Researcher: The target is the glycine cleavage system H protein from Allokutzneria, and the site is a patch made mostly of loops and strands.

Target sequence: MTQNHVPMELDYTYDHGWIAYESWPVTVGITPVATAFLGCVERVQLPRPGSYVTAGLSCGEFESRQLSRPLYAPVSGEVVEVNTDVLLNPWLVGRDPYQAGWLFKVRLTEWPEHALSPAEYSQLTEAEPEYDRGPVVGLPQ

Starting nanobody: QLQLVESGGGLVQAGGSMRLSCAASRNADIKYVGWHRQAPGKQRELVAKIVYGTTSYADSVKGRFTISRDNTKNTVYLQMNSLKVEDTAVYYCAAYVFDESKFYWGQGTQVTVSS

Backbone model:
């Protein structure tokens, strides 16, 4: 499991979410790029089952010792399940982001048309220090 | 109900080519199609997929296999070239049908590559 491995089974988002289509409802999480930026995650706030999330909008929060950052929904739809292991053991998000660190499951209401393929995401992560250099006031909360 | 029907499998010599087809039983809004395979004693693995027009391939088949789709025929193809004995497996197509919010699997078609 290398830091540069980008699973071909998944699609991705510009804000470093991942989407797994192979089971239904779809499963989402965040990539090692996002978890490296966060450091050791101490608390995760996830959306509630039964609630609606909108792709690209905040639906939760990650907290480390010194920062807080929104969880941006990778897809739009109804949340049907959250990972209670991550709620109890937030460090799983950093330790095993593609497997034990999954975040929640969504019944899609819109197809994520702007999702990136594994190849597109790999290109993004090779090039992308600039996506995080928006206005300084938008940095992690 | 939608059915996915694979065809085109069979016996082929190593180095040969084969084309698999996967036909949907009706016109449907299919946003994801993929080909998976399962060799004896192994787990099912994704081989190739099309998600909203973008293709992706497993490393083991990249450059040898091509997934394509003909929306007018509701059919997905897997062109397999330079076949190896290791490609021997049952091949399944899968599709996500958005207007039903449902994922469908085909019955599978056997591909056997002889040395």
């Amino acid at each position: 499991m290398t830091q540069n491995h980008v699973p071909m089974e998944l699609d991705y988002t510009y804000d470093h979410g991942w989407i797994a289509y192979e089971s239904w409802p779809v499963t989402v999480g965040i990539t090692p790029v996002a978890t490296a930026f966060l450091g050791c995650v101490e608390r995760v706030q996830l959306p509630r089952p039964g609630s609606y999330v909108t792709a690209g909008l905040s639906c939760g929060e990650f907290e480390s010792r010194q920062l807080s950052r929104p969880l941006y929904a990778p897809v739009s739809g109804e949340v049907v399940e959250v990972n209670t292991d991550v709620l109890l053991n937030p460090w799983l998000v950093g330790r095993d982001p593609y497997q034990a660190g999954w975040l929640f499951k969504v019944r899609l209401t819109e197809w994520p048309e702007h999702a990136l393929s594994p190849a597109e995401y790999s290109q993004l992560t090779e090039a992308e220090p600039e996506y995080d250099r928006g206005p300084v006031v938008g940095l992690p909360q | 109900q939608l059915q996915l029907v694979e065809s085109g499998g069979g016996l082929v010599q190593a180095g040969g080519s084969m084309r698999l087809s996967c036909a949907a039983s009706r016109n449907a809004d299919i946003k994801y199609v993929g080909w998976h395979r399962q060799a004896p004693g192994k787990q099912r693995e994704l081989v190739a997929k099309i998600v909203y027009g973008t293709t992706s391939y497993a490393d083991s088949v990249k450059g040898r296999f091509t997934i394509s789709r003909d929306n007018t025929k509701n059919t997905v193809y897997l062109q397999m070239n330079s076949l190896k004995v290791e490609d021997t497996a049952v091949y399944y197509c899968a599709a996500y049908v958005f207007d039903e919010s449902k994922f469908y699997w085909g019955q599978g078609t056997q591909v056997t590559v002889s040395s």

How do they meet?

Modeller: Binder K49 reaches target residues M8 to D11, while several CDR side chains gather around target Y21 and W111. Numbering is sequential along each chain, without an antibody scheme. All structures and binding changes here are computed predictions, not laboratory measurements.

Researcher: Each mutant is built on the best design so far, the incumbent, and compared with it. What about Y to W at position 52 with Y to F at position 96?

Modeller: Predicted affinity decreases. In CDR2, Y52 lies against target W111 and hydrogen-bonds to E113; in CDR3, Y96 touches target W24 and W111. Both hydroxyls disappear and position 52 grows, but the mutant has no reliable pose, and neither mutation can be blamed alone.

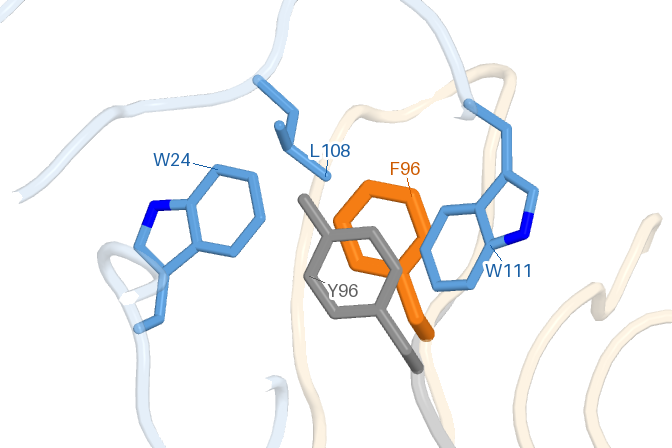
Y to F at position 96 near target W24, L108 and W111, with the old side chain gray, the new one orange and target residues blue. Each close-up shows one of several predicted models, with close polar atoms joined by dashes; the text counts only contacts that most of the models share.

Researcher: And K to Y at position 49, in CDR2?

Modeller: It is predicted to diminish binding. The lysine hydrogen-bonds to the backbone of target M8, E9 and L10 and forms a salt bridge with D11. The mutant's placement is uncertain, but a neutral ring probably cannot replace an ammonium group among those oxygens.

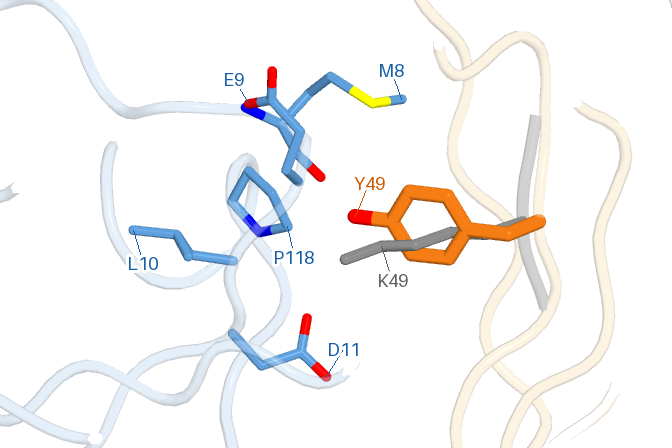
K to Y at position 49, overlaid on the earlier pose beside target M8, E9, L10 and D11.

Researcher: What does K to V at position 31, in CDR1, do?

Modeller: The mutant is less likely to bind, by the model. K31 rests against target W111, and short, branched valine may not reach that ring, though there is no dependable pose to check.

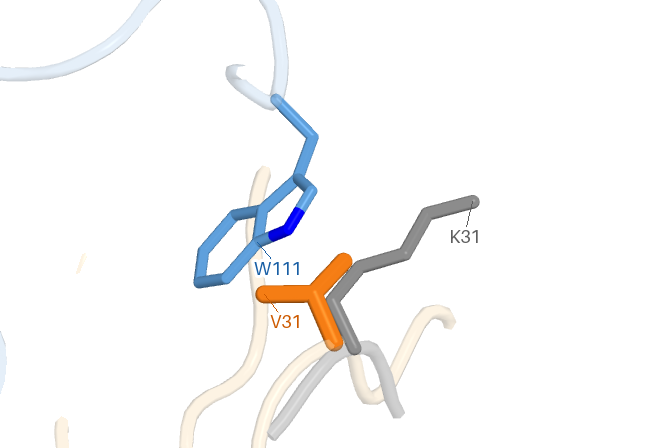
K to V at position 31, overlaid on the earlier pose beside target W111.

Researcher: And K to M at position 31?

Modeller: Predicted affinity decreases here too, with the pose unresolved. Methionine has roughly the length to reach target W111, so lysine's charge may matter as well: cations interact favorably with aromatic rings.

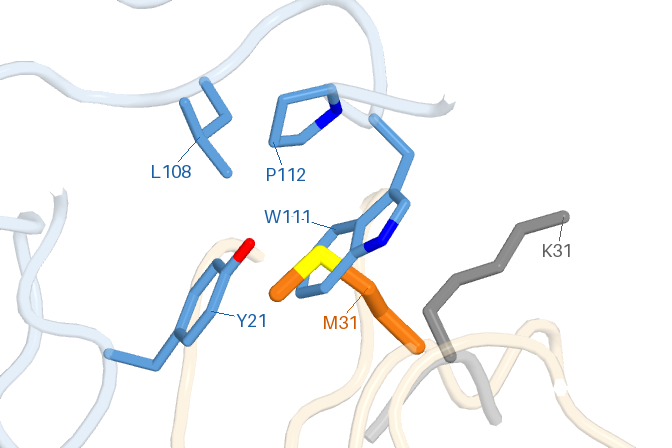
K to M at position 31, overlaid on the earlier pose near target Y21, L108, W111 and P112.

Researcher: How about F to L at position 98, in CDR3?

Modeller: That mutation is predicted to diminish binding. F98 lies along target T109, E110 and W111. Leucine is also hydrophobic, but presumably covers this stretch less well than a flat ring. Its own contacts are uncertain.

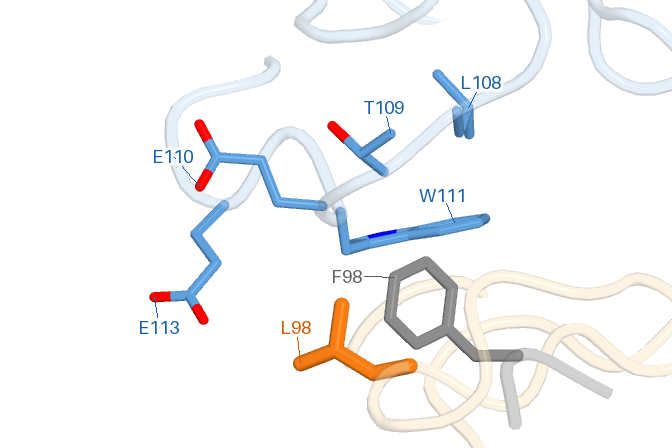
F to L at position 98, with target L108, T109, E110 and W111.

Researcher: V to Y at position 51, in CDR2?

Modeller: By the model, this mutant is less likely to bind. V51 nestles against target Y21 and W111. No convincing pose emerges with tyrosine, which may be too large for the space.

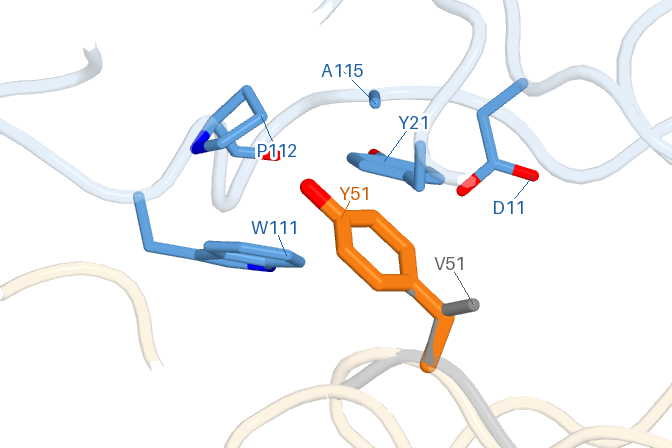
V to Y at position 51, overlaid on the earlier pose near target D11, Y21 and W111.

Researcher: Y to L at position 57, also in CDR2?

Modeller: Predicted affinity increases, and this mutant becomes the incumbent. Both side chains only graze target M8, so the contacts do not explain the gain.

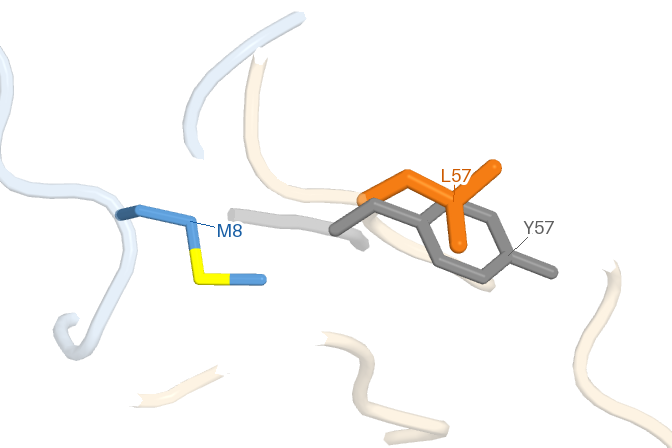
Y to L at position 57, beside target M8.

Researcher: What about V to W at position 51 with Y to M at position 52?

Modeller: Together they are predicted to diminish binding greatly, and the binder cannot be placed reliably. Tryptophan may crowd target Y21 and W111, while methionine lacks tyrosine's hydroxyl for bonding to target E113. Their effects cannot be separated.

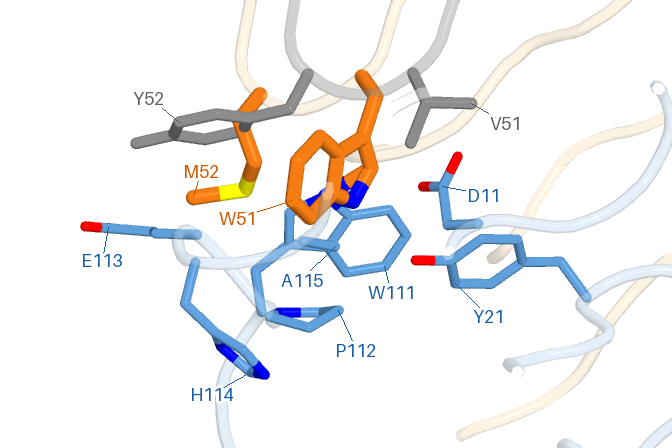
V to W at position 51 and Y to M at position 52, near target Y21, W111 and E113.

Researcher: S to M at position 56, in CDR2?

Modeller: Predicted affinity decreases sharply. Serine just brushes target M8, S117 and P118. A long side chain may not fit between them, although the mutant gives no trustworthy pose to confirm that.

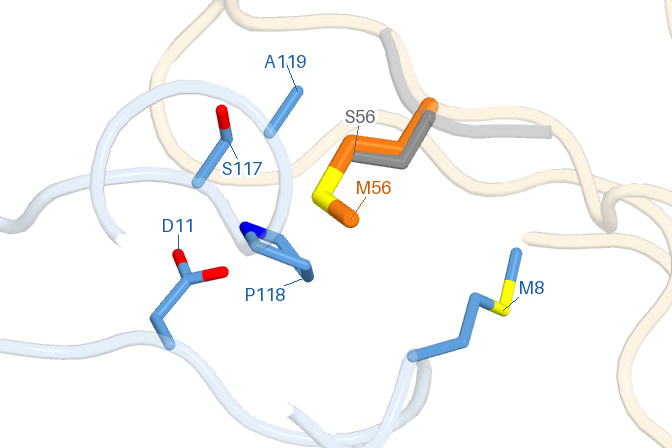
S to M at position 56, overlaid on the earlier pose near target M8, S117 and P118.

Researcher: S to N at position 101, in CDR3?

Modeller: This is predicted to boost binding, so N101 joins L57 in the incumbent. Serine's backbone hydrogen bond to target W24 gives way to a bond from asparagine to the backbone of target L108, which the longer amide plausibly reaches more easily. Binder Y96 also trades its contact with target W24 for Y21.

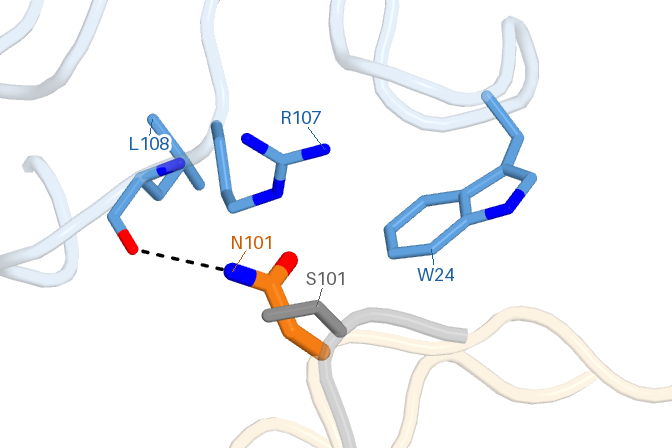
S to N at position 101, with target W24, R107 and L108.

Researcher: What happens with K to W at position 31?

Modeller: The model makes this mutant far less likely to bind and leaves its pose unsettled. Like valine and methionine, tryptophan removes the positive charge beside target W111, and its bulk may add a further penalty.

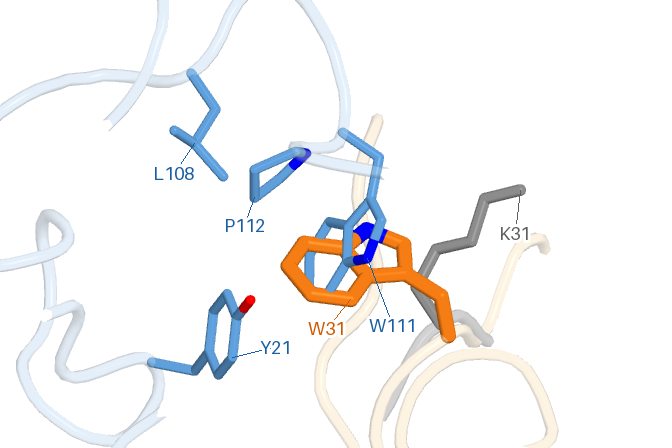
K to W at position 31, overlaid on the earlier pose near target Y21, L108, W111 and P112.

Researcher: And Y to N at position 52?

Modeller: Predicted affinity increases, and N52 is carried forward. Asparagine gives up the hydrogen bond to target E113, still touches it, and bonds to W111 and the backbone of P112. A compact amide seems to match this loop's polar groups. Meanwhile, binder K31 gains a salt bridge with target E113, and binder V51 loses touch with target W111.

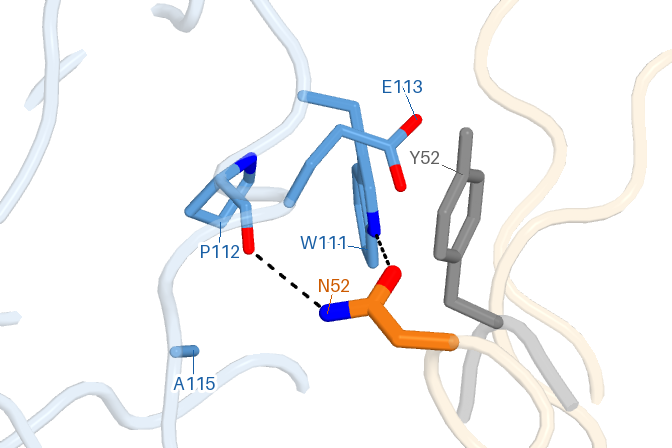
Y to N at position 52, with target W111, P112 and E113.

Researcher: F to G at position 103, in CDR3?

Modeller: Predicted affinity is essentially unchanged, so the incumbent keeps F103. Its ring leans on target Y21 and E22, whereas glycine only skims W24. Binder Y96 loses target Y21, but binder H36 and F98 pick up target E22 and T109, respectively, which may compensate.

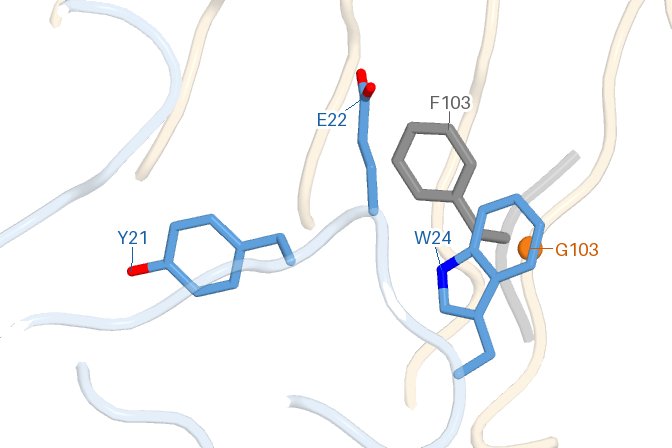
F to G at position 103, with target Y21, E22 and W24.

Researcher: How about S to T at position 56 with Y to F at position 96?

Modeller: The pair is predicted to boost binding, and both enter the incumbent. Threonine, with its extra methyl, settles against target M8 and P118. F96 keeps tyrosine's contacts with target Y21, V26 and W111 and adds L108, a hydrophobic setting that may suit a ring without a hydroxyl. Binder K49, F98 and N101 also gain contacts, while K31 loses its salt bridge. Neither mutation earns the credit alone.

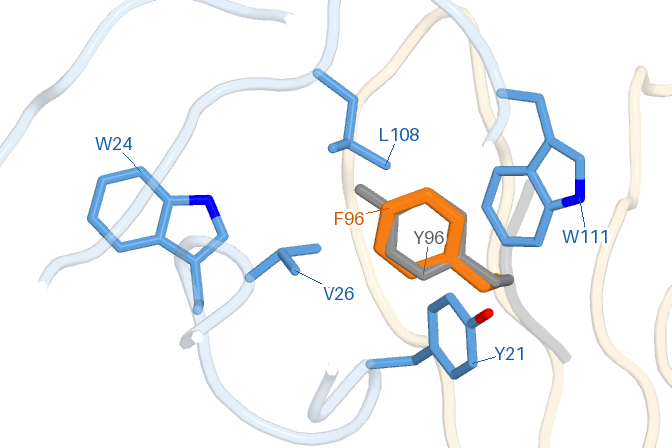
Y to F at position 96, with target Y21, V26, L108 and W111.

Researcher: What about N to Y at position 52, restoring the tyrosine?

Modeller: Predicted affinity decreases. Tyrosine recovers its hydrogen bond to target E113 but forfeits those to W111 and the P112 backbone, supporting the idea that asparagine's bonds suit this loop better.

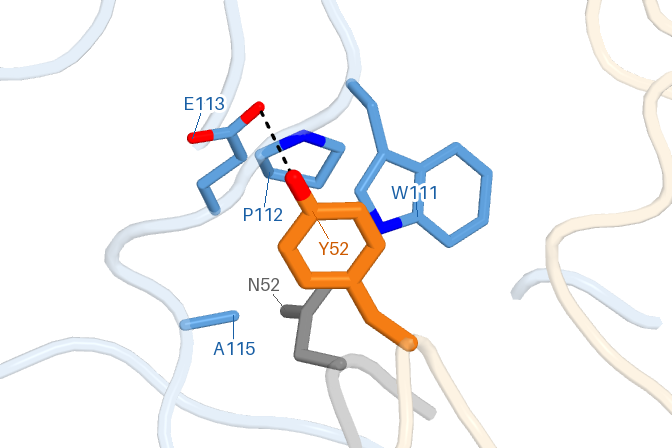
N to Y at position 52, with target W111, P112 and E113.

Researcher: F to R at position 98?

Modeller: That mutant is much less likely to bind, by the model. Phenylalanine spans target L108 through W111, while arginine hardly reaches W111. Binder F96 also loses target V26 and L108, suggesting that the two rings support each other. A regained salt bridge from binder K31 to target E113 apparently cannot compensate.

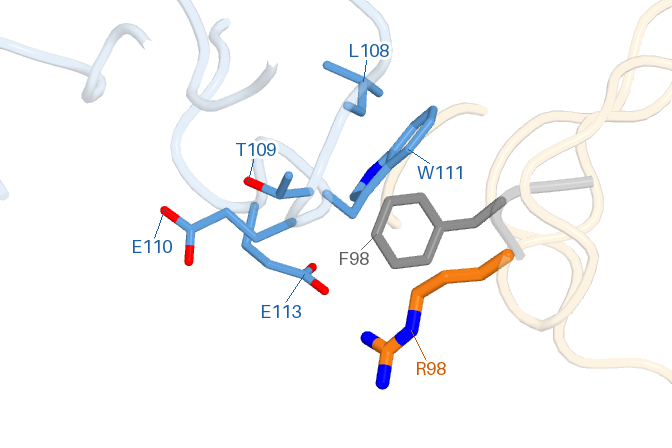
F to R at position 98, with target L108, T109, E110 and W111.

Researcher: T to V at position 56 with N to R at position 101?

Modeller: Predicted affinity decreases steeply. Valine keeps threonine's contacts with target M8 and P118. Arginine still bonds to the target's L108 backbone but lies against W24 instead of R107 and L108. Binder F96 and F98 lose target L108 and T109, respectively. Disturbed CDR3 packing could be responsible, but so could the missing threonine hydroxyl.

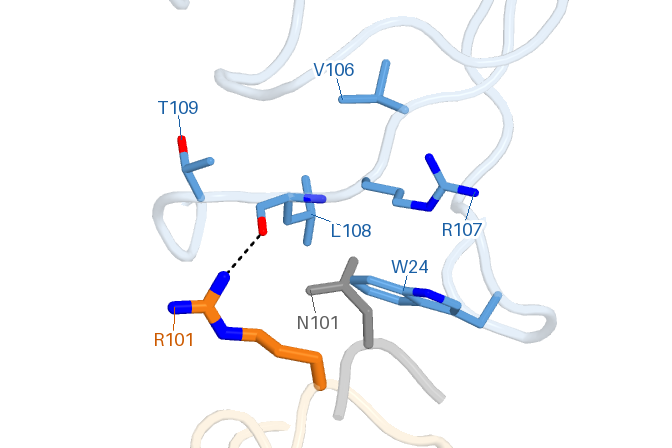
N to R at position 101, with target W24, R107 and L108.

Researcher: And K to D at position 31?

Modeller: It is predicted to diminish binding greatly. The binder adopts a different pose, where aspartate forms a salt bridge with target R48 instead of touching W111. A negative charge may be unwelcome near target W111 and E113, and a new salt bridge need not mean a better interface.

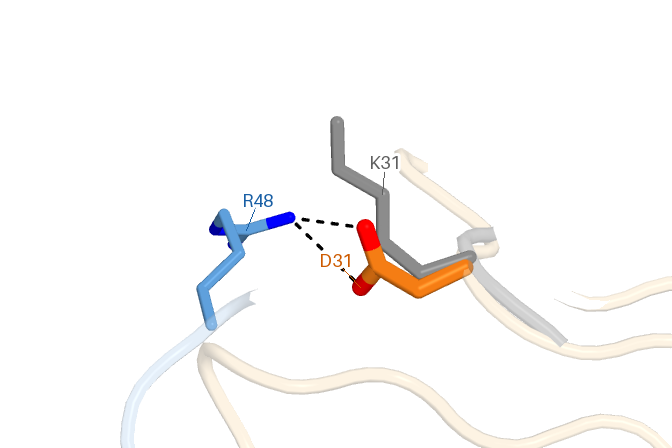
K to D at position 31 beside target R48, with the old binder overlaid on the new pose.

Researcher: Which design ranks highest overall?

Modeller: The one carrying N52, T56, L57, F96 and N101, which by the model is far more likely to bind than the start and has a confidently predicted interface.

Its sequence: QLQLVESGGGLVQAGGSMRLSCAASRNADIKYVGWHRQAPGKQRELVAKIVNGTTTLADSVKGRFTISRDNTKNTVYLQMNSLKVEDTAVYYCAAFVFDENKFYWGQGTQVTVSS

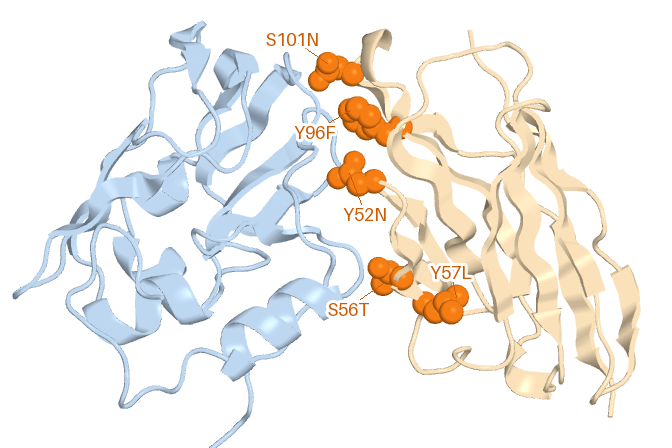
The whole final complex, with the target pale blue, the binder pale orange and side chains that differ from the start as orange spheres.

Researcher: So what does this target want from a binder?

Modeller: The predictions favor aromatic packing around target W111 and L108, flanked by hydrogen bonds to the target's backbone. On the binder, that means phenylalanine at 98, lysine at 31 beside target W111, lysine at 49 for target M8 to D11, and asparagines at 52 and 101 for the backbone of target P112 and L108. Threonine at 56 and phenylalanine at 96 are favored as a pair, and leucine at 57 for unclear reasons, while position 103 tolerates losing its ring.

They argue against replacing either lysine, putting large side chains at 51 or 56, or exchanging the ring at 98 for leucine or arginine.